# Nanobody design against a putative pterin-4-alpha-carbinolamine dehydratase

The target, a putative pterin-4-alpha-carbinolamine dehydratase from the Patescibacteria group: MKIHLTDKKCVACEGGIPPLTPDEIAVFQPQVSEWIVSKDGLSISRELTFKDFKEAVSFLNEVANVAEEEGHHPDINLHAFRKVSITLSTHAISGLSENDFIVAAKIDQLV

The starting nanobody, numbered sequentially along its chain: EVKLVESGGGLVQPGGSLRLSCAASGSKKRFFIMGWYRQTPGKQRDLVADILRSGTPTYGDSVKGRFTISRDNTKNTVYLQMNSLKPEDTAVYYCYGRGYAEPGYWGQGTQVTVSS

This is the structural model for those sequences.
Amino acid sequence: MKIHLTDKKCVACEGGIPPLTPDEIAVFQPQVSEWIVSKDGLSISRELTFKDFKEAVSFLNEVANVAEEEGHHPDINLHAFRKVSITLSTHAISGLSENDFIVAAKIDQLV
Amino acid sequence: EVKLVESGGGLVQPGGSLRLSCAASGSKKRFFIMGWYRQTPGKQRDLVADILRSGTPTYGDSVKGRFTISRDNTKNTVYLQMNSLKPEDTAVYYCYGRGYAEPGYWGQGTQVTVSS
Repeated sequence: MKIHLTDKKCVACEGGIPPLTPDEIAVFQPQVSEWIVSKDGLSISRELTFKDFKEAVSFLNEVANVAEEEGHHPDINLHAFRKVSITLSTHAISGLSENDFIVAAKIDQLV
Repeated sequence: EVKLVESGGGLVQPGGSLRLSCAASGSKKRFFIMGWYRQTPGKQRDLVADILRSGTPTYGDSVKGRFTISRDNTKNTVYLQMNSLKPEDTAVYYCYGRGYAEPGYWGQGTQVTVSS
């Protein structure tokens, strides 16, 4: 592949297609190596720790901008005032799509 | 790999002006904070100025009112306009950039010398 995930744009994902297989996931994962694939292979997540609450919230506002621009939104947990867990999956197919990896790669640009 | 490249340093007389630039290359990283530190021999690096991605600046006390920091997020570049320069501003100036998480990145430094 000659194009990075960060150069791609999310495309609406209709239900009725299967989620990415483990072999397909392995193609994308090197570009988002800090993200952990769930044991069931249906989501990816990343844990982050920030300096303080304000920087964590500021980061999340930038994540929101990425998500709105792409039309694809993560689950977000902010806890212990400066710790953030981000989880990506595609509800329409009950699993992972290329969109999950595109958004993950764009979130990594913020870190 | 992210690389910060400074330019604009040099020799100037007291009361003069210089403009420093620092461009990030090698990736599309979106820095939360970019800025400038300076160091004289035998001393620690001191904050000169930094600026958040939002455009909110912070200045060291000794440069406030004389230096102006700005950034261009589309070019991934930070600028330092240095006016009313004094001999005590003589130092190596280092570009600094950090995403929302540690660690940050440092440039190689550019010498600024203010001398009559």

Nothing here has been measured: every structure and effect on binding is a computed prediction.

## CDR3 and its CDR1 neighbours

Would Lys29Ala, Arg98Lys and Tyr100Gly together mature the affinity of the parent, meaning the best binder so far?

Prediction: No, they sharply erode modelled affinity. In the parent, CDR3's Tyr100 rests against the target's Phe50, Ser58, Phe59, Glu62 and Leu110, and forms backbone hydrogen bonds with Leu110 and Val111. Arg98 makes a salt bridge to target Glu55, while Lys29 in CDR1 only grazes the target. The mutant cannot be placed reliably. Losing the ring is a plausible cause, though the three changes cannot be separated.

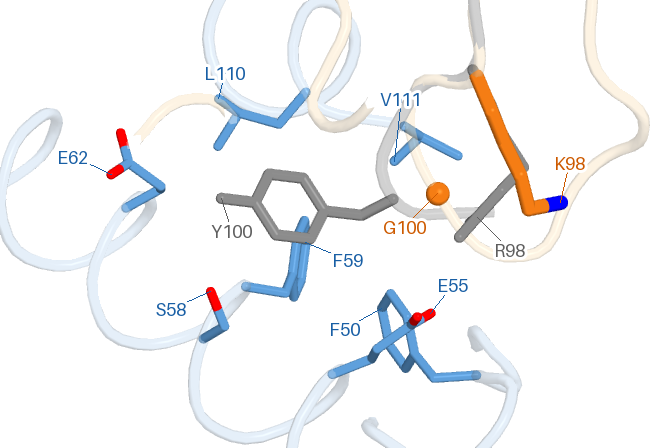
Tyr100Gly and Arg98Lys laid onto the parent's pose near target Phe50, Glu55 and Leu110, with old side chains gray, new ones orange and target residues blue. Only one of the repeated predictions is pictured each time, with dashes for its possible hydrogen bonds; the text counts only contacts that most of the models share.

Would ordering Arg98Tyr with Tyr100Glu give me a better binder than I have now?

Prediction: No, a much worse binder is expected, with no dependable binding position. Tyrosine cannot reproduce the salt bridge to target Glu55, and glutamate would bring negative charge to a partly hydrophobic patch beside target Glu62. Either could be costly.

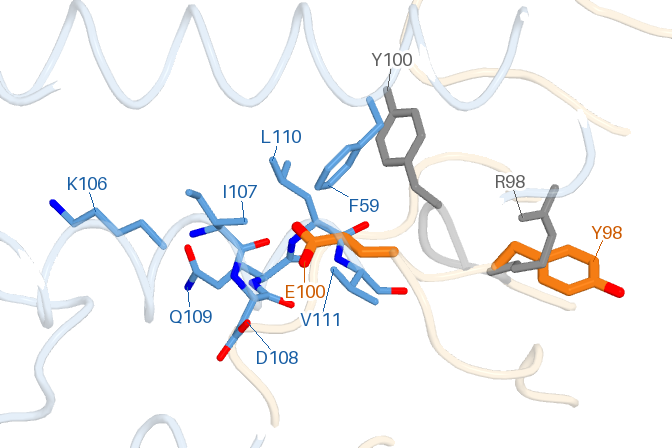
Tyr100Glu and Arg98Tyr laid onto the parent's pose near target Phe59, Leu110 and Val111.

Do Phe32Ser and Tyr100His leave the target bound more firmly than the parent does?

Prediction: No, less firmly in the model, and the arrangement becomes uncertain. Serine removes the CDR1 ring that lies against target Glu55. Histidine keeps a ring at position 100, but a smaller, more polar one, which may suit the target's phenylalanines less well.

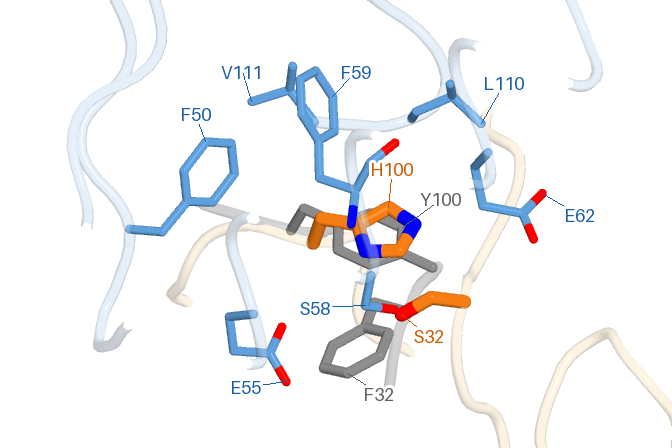
Tyr100His and Phe32Ser with target Phe50, Glu55, Phe59 and Leu110.

Briefly, how does combining Lys29Leu, Arg30Phe and Tyr100Val affect binding?

Prediction: It impairs computed binding, and no reliable complex emerges. The parent's Arg30 touches target Leu110 and shares a backbone hydrogen bond with Gln109. All three replacements are hydrophobic, but valine probably cannot span the surface that tyrosine covers. The starting design remains the parent.

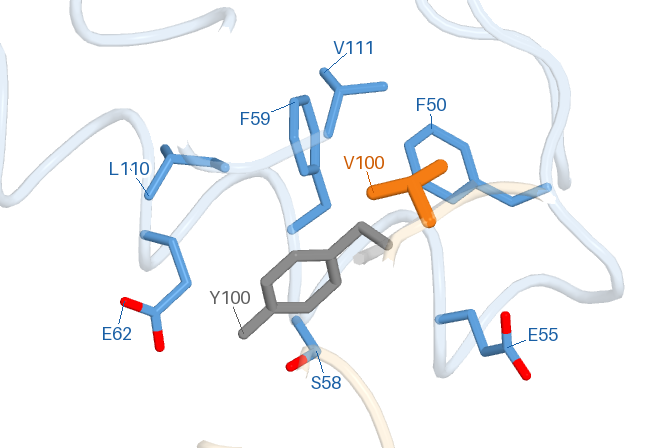
Tyr100Val with target Phe50, Phe59, Glu62 and Leu110.

## The target's C-terminus and the adjoining helix

What does Glu102Ser do to affinity for the target?

Prediction: It raises modelled affinity. Glu102 in CDR3 has no stable contact, whereas serine hydrogen-bonds to the backbone of target Val111. Since Val111 ends the chain shown, removing a negative charge near its terminal carboxylate may also help. Elsewhere, binder Lys28 gains a hydrogen bond to the target's Thr6 backbone, Arg53 meets target Glu62, and Tyr100 hydrogen-bonds to target Ser58. This mutant becomes the parent.

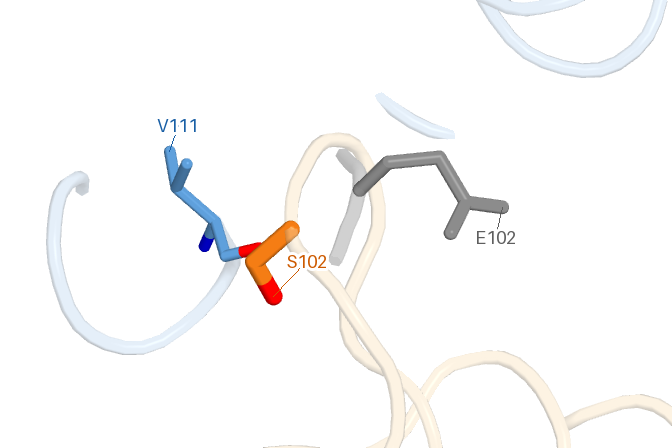
Glu102Ser beside target Val111.

How does Arg30Ile with Tyr100Phe compare with the parent?

Prediction: It probably outperforms the parent. Ile30 keeps the backbone bond to target Gln109 and now packs against both Gln109 and Leu110. Phe100 gives up hydrogen bonds to target Ser58 and Val111 but retains the ring's packing and extends it to Glu55. Binder Ala101 gains a backbone hydrogen bond to that glutamate, while Ser102 trades its bond to Val111 for packing. Better nonpolar contact may explain the gain, though this pair alone cannot show which change supplies it. Both are carried forward.

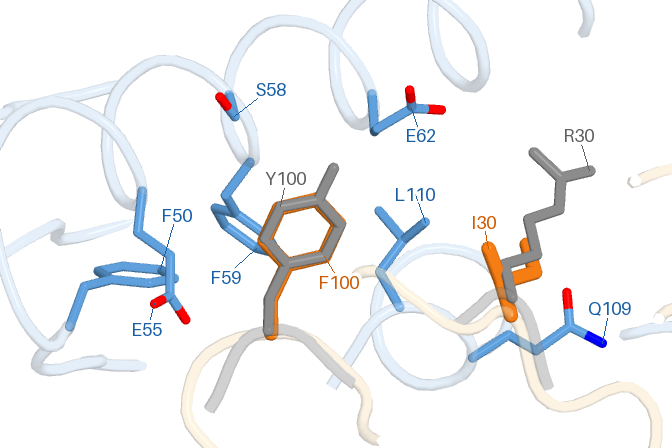
Tyr100Phe and Arg30Ile with target Phe50, Glu55, Phe59, Gln109 and Leu110.

## Polar contacts across the three loops

Would Lys28Thr, Lys29Trp and Arg53Tyr count as an affinity-maturing set?

Prediction: No, computed affinity falls steeply, and the binder has no trustworthy placement. In the parent, Lys28 forms a salt bridge with target Asp7, Lys29 hydrogen-bonds to the Val111 backbone, and CDR2's Arg53 forms a salt bridge with target Glu62. Removing three positive charges at once probably spoils the match to these acidic partners.

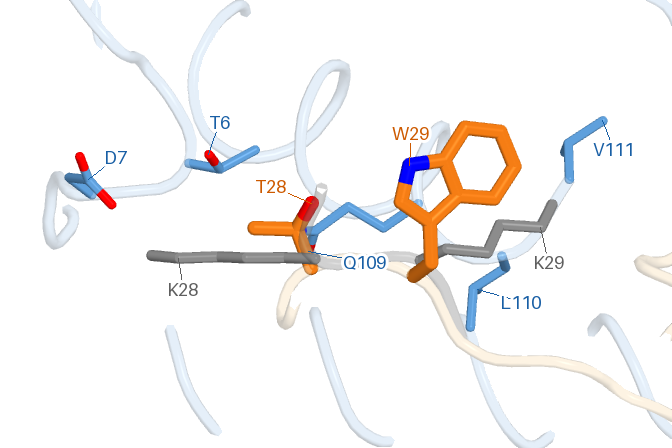
Lys28Thr and Lys29Trp laid onto the parent's pose near target Thr6, Asp7 and Val111.

Would ordering Lys29Arg with Phe100Tyr get me a better binder?

Prediction: No, a roughly equivalent one is expected. Arg29 loses lysine's hydrogen bond to target Val111 and only brushes the chain's end. Tyr100 hydrogen-bonds to target Glu62, and binder residues 100 to 102 all bond to the Val111 backbone, but Tyr100 and Ala101 lose their contacts with target Glu55. Gains and losses may cancel, and the parent stays.

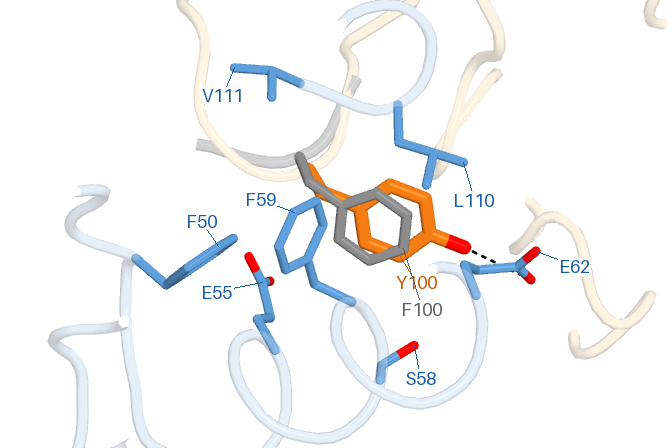
Phe100Tyr with target Phe50, Glu55, Glu62 and Val111.

Is the target held more firmly after Ile30Thr and Arg53Thr?

Prediction: No, less firmly in the model. Thr30 still touches target Leu110 but loses both the packing and the backbone bond with Gln109. Thr53, short and uncharged, no longer engages target Glu62. Binder Ser102 regains its hydrogen bond to Val111, which apparently does not make up for these losses.

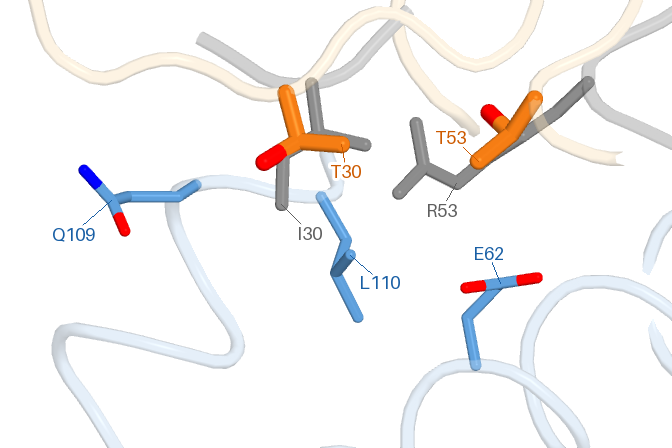
Ile30Thr and Arg53Thr with target Glu62, Gln109 and Leu110.

In short, what do Ser27Arg, Lys29Arg and Phe32Tyr do to binding?

Prediction: They improve modelled binding. Ser27 has no lasting contact, but Arg27 hydrogen-bonds to the backbones of target Gln109, Leu110 and Val111. Arginine's long side chain and multiple donors suit such a run of backbone oxygens. Arg29 exchanges lysine's bond to Val111 for one to Gln109, and lies against Gln109 and Leu110. Tyr32 keeps the contact with target Glu55 but not Ser58.

The gain comes even though binder Lys28 loses its salt bridge to Asp7 and Ile30 its contacts with Gln109. All three changes enter the new parent.

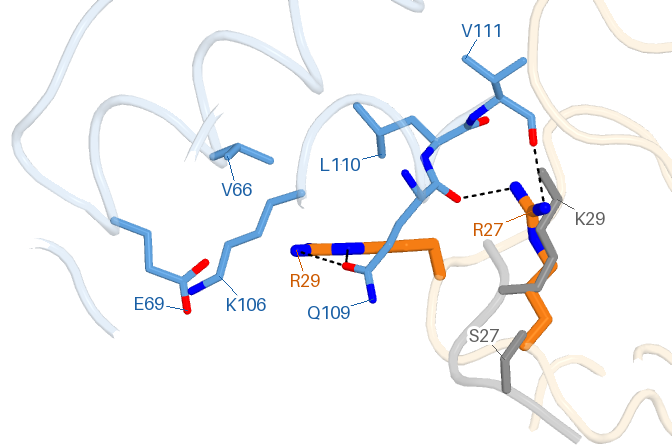
Lys29Arg and Ser27Arg near target Gln109, Leu110 and Val111, with the old binder laid onto the new pose.

## CDR3 and the flanking positions

What does Phe100Tyr alone do to affinity?

Prediction: It lowers computed affinity. Tyrosine keeps all of phenylalanine's contacts and adds a hydrogen bond to target Ser58, so the contacts do not explain the drop. Stripping water from the hydroxyl may cost more than the bond returns in this parent.

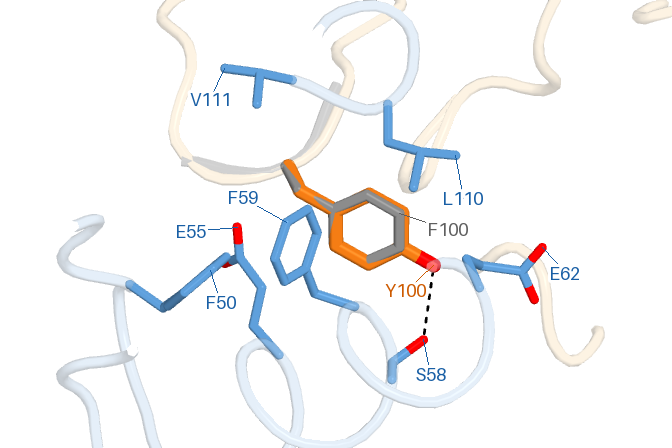
Phe100Tyr with target Phe50, Ser58, Phe59 and Leu110.

How does Ser54Asp with Phe100Tyr measure up to the parent?

Prediction: It probably matches the parent. In CDR2, Ser54 has no regular partner, whereas Asp54 forms a salt bridge with the target's Lys54. Tyr100 again bonds to target Ser58, which binder Tyr32 now touches too. Since Phe100Tyr alone is unfavorable, the aspartate appears to offset it. Neither change is kept.

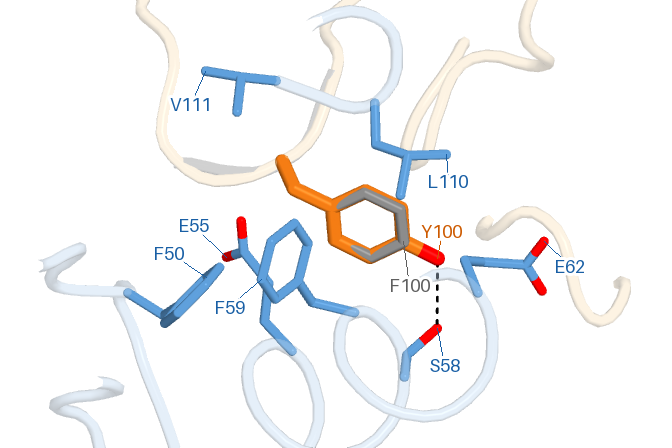
Phe100Tyr with target Glu55, Ser58, Phe59 and Glu62.

Would Arg98Tyr, Phe100Leu and Ser102Lys together mature affinity?

Prediction: No, they severely erode predicted affinity and leave the complex poorly defined. The mutant gives up the charge that pairs with target Glu55, replaces the flat ring with a branched chain, and puts a long side chain where serine rests on target Val111. No single change can be blamed.

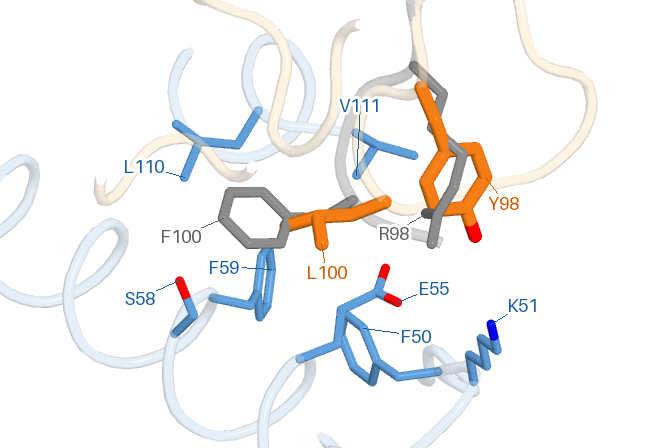
Phe100Leu and Arg98Tyr laid onto the parent's pose near target Phe50, Glu55 and Phe59.

Would I get a better binder by ordering Ser102Thr?

Prediction: No, a far worse one is expected, with no reliable placement. Threonine keeps the hydroxyl and adds just a methyl group. Branching next to the backbone might disturb the loop where it meets target Val111, but the contacts do not account for so large an effect.

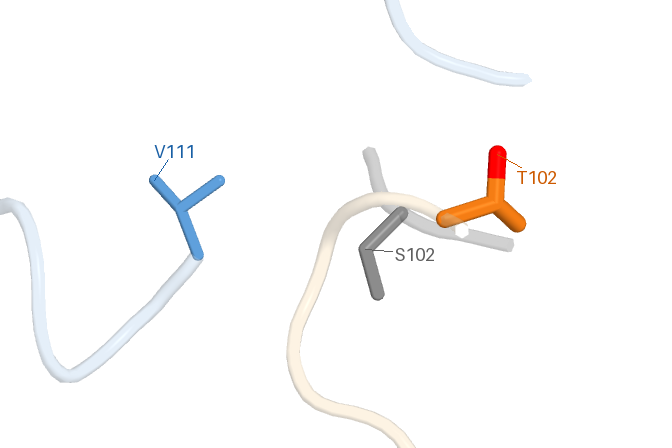
Ser102Thr beside target Val111.

Does Arg27Ser leave the target more firmly bound?

Prediction: No, modelled binding is less firm. Serine loses the hydrogen bonds to the target's last three residues. Binder Arg29 shifts from Gln109 and Leu110 to the Val111 backbone, Lys28 recovers its bridge to target Asp7, and Ile30 recovers its backbone bond to Gln109. These do not compensate, and this lone change shows that Arg27 contributes to the parent's predicted binding.

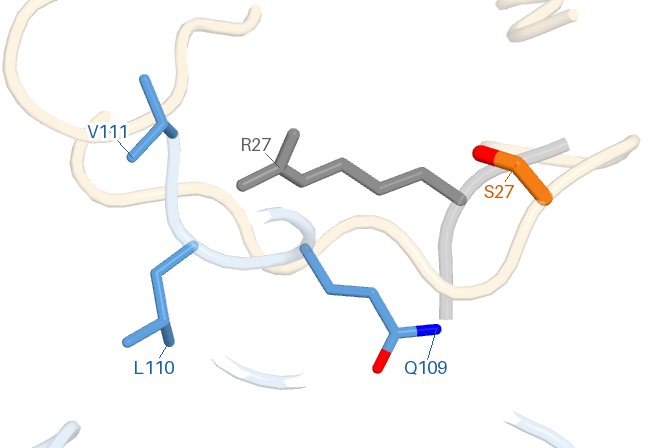
Arg27Ser with target Gln109, Leu110 and Val111.

Briefly, what about Phe100Arg and binding?

Prediction: It greatly impairs computed binding, and the model finds no convincing arrangement. Although target Glu55 and Glu62 are close, a positive charge seems a poor substitute for a ring against Phe50, Phe59 and Leu110.

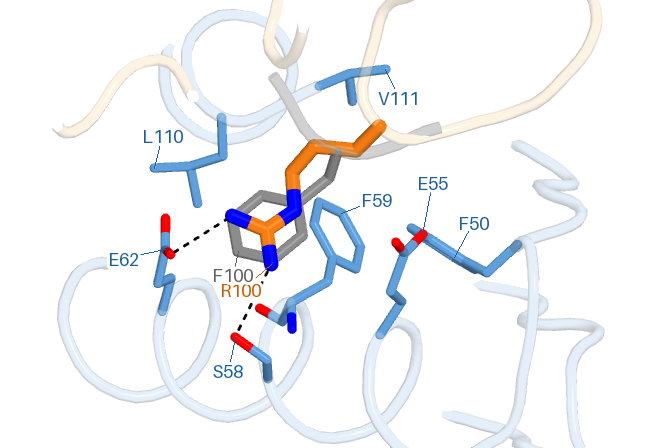
Phe100Arg with target Phe50, Glu55, Phe59, Glu62 and Leu110.

What do Arg27Ser, Arg29Lys and Phe100Tyr together do to affinity?

Prediction: They lower modelled affinity. Ser27 loses arginine's hydrogen bonds, and Lys29 bonds to target Val111 instead of engaging Gln109 and Leu110, which binder Ile30 now contacts. Tyr100 gains the bond to target Ser58 but no longer rests on Glu55. The result agrees with the separate setbacks from Arg27Ser and Phe100Tyr, so the parent stays.

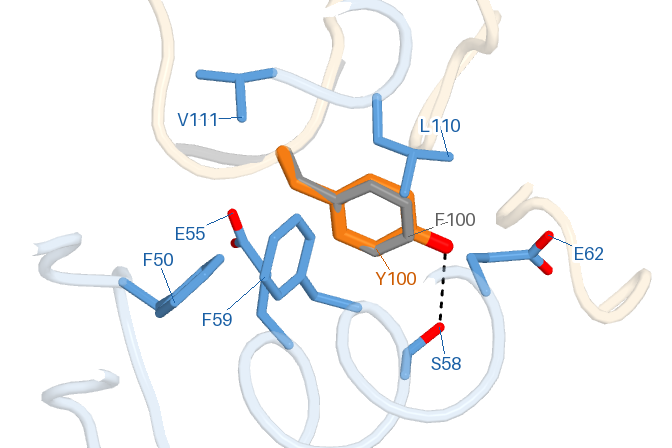
Phe100Tyr with target Phe50, Glu55, Ser58 and Leu110.

## The interface as a whole

The best design carries Ser27Arg, Lys29Arg, Arg30Ile, Phe32Tyr, Tyr100Phe and Glu102Ser. It is predicted to bind far better than the starting nanobody, through a confidently modelled interface.

Its sequence: EVKLVESGGGLVQPGGSLRLSCAASGRKRIFYIMGWYRQTPGKQRDLVADILRSGTPTYGDSVKGRFTISRDNTKNTVYLQMNSLKPEDTAVYYCYGRGFASPGYWGQGTQVTVSS

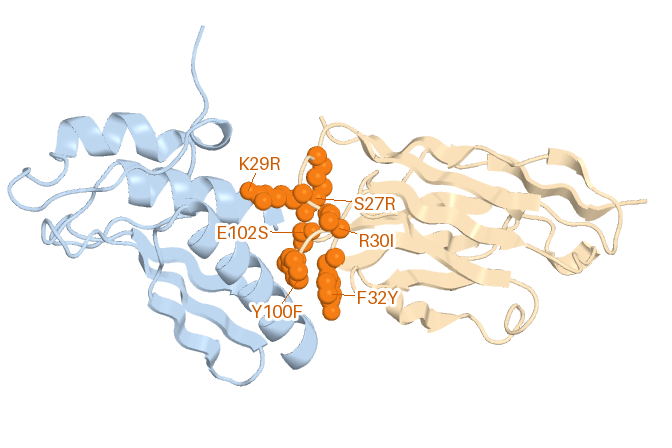
The whole final complex, with the target pale blue, the binder pale orange and side chains that differ from the start as orange spheres.

The predictions favor a six-membered aromatic ring at binder position 100, set against the target's Phe50, Phe59 and Leu110. Phenylalanine does best, and tyrosine is tolerated. Every mutant with another residue there fares worse, though only arginine is tested alone.

At the target's C-terminus, they favor Arg27 as a hydrogen-bond donor to the backbone, and serine at position 102 over glutamate or threonine. Arg29 against target Gln109 and Leu110, Tyr32 against Glu55, and Ile30 are retained, but their individual worth is unresolved.

The target's Glu55 and Glu62 appear to want positive partners, supplied by binder Arg98 and Arg53. Every mutant replacing either does worse, always alongside other changes. Overall, the predictions favor keeping those charges and avoiding charged or small residues at position 100, branching at 102, and extra hydrogen bonds added for their own sake.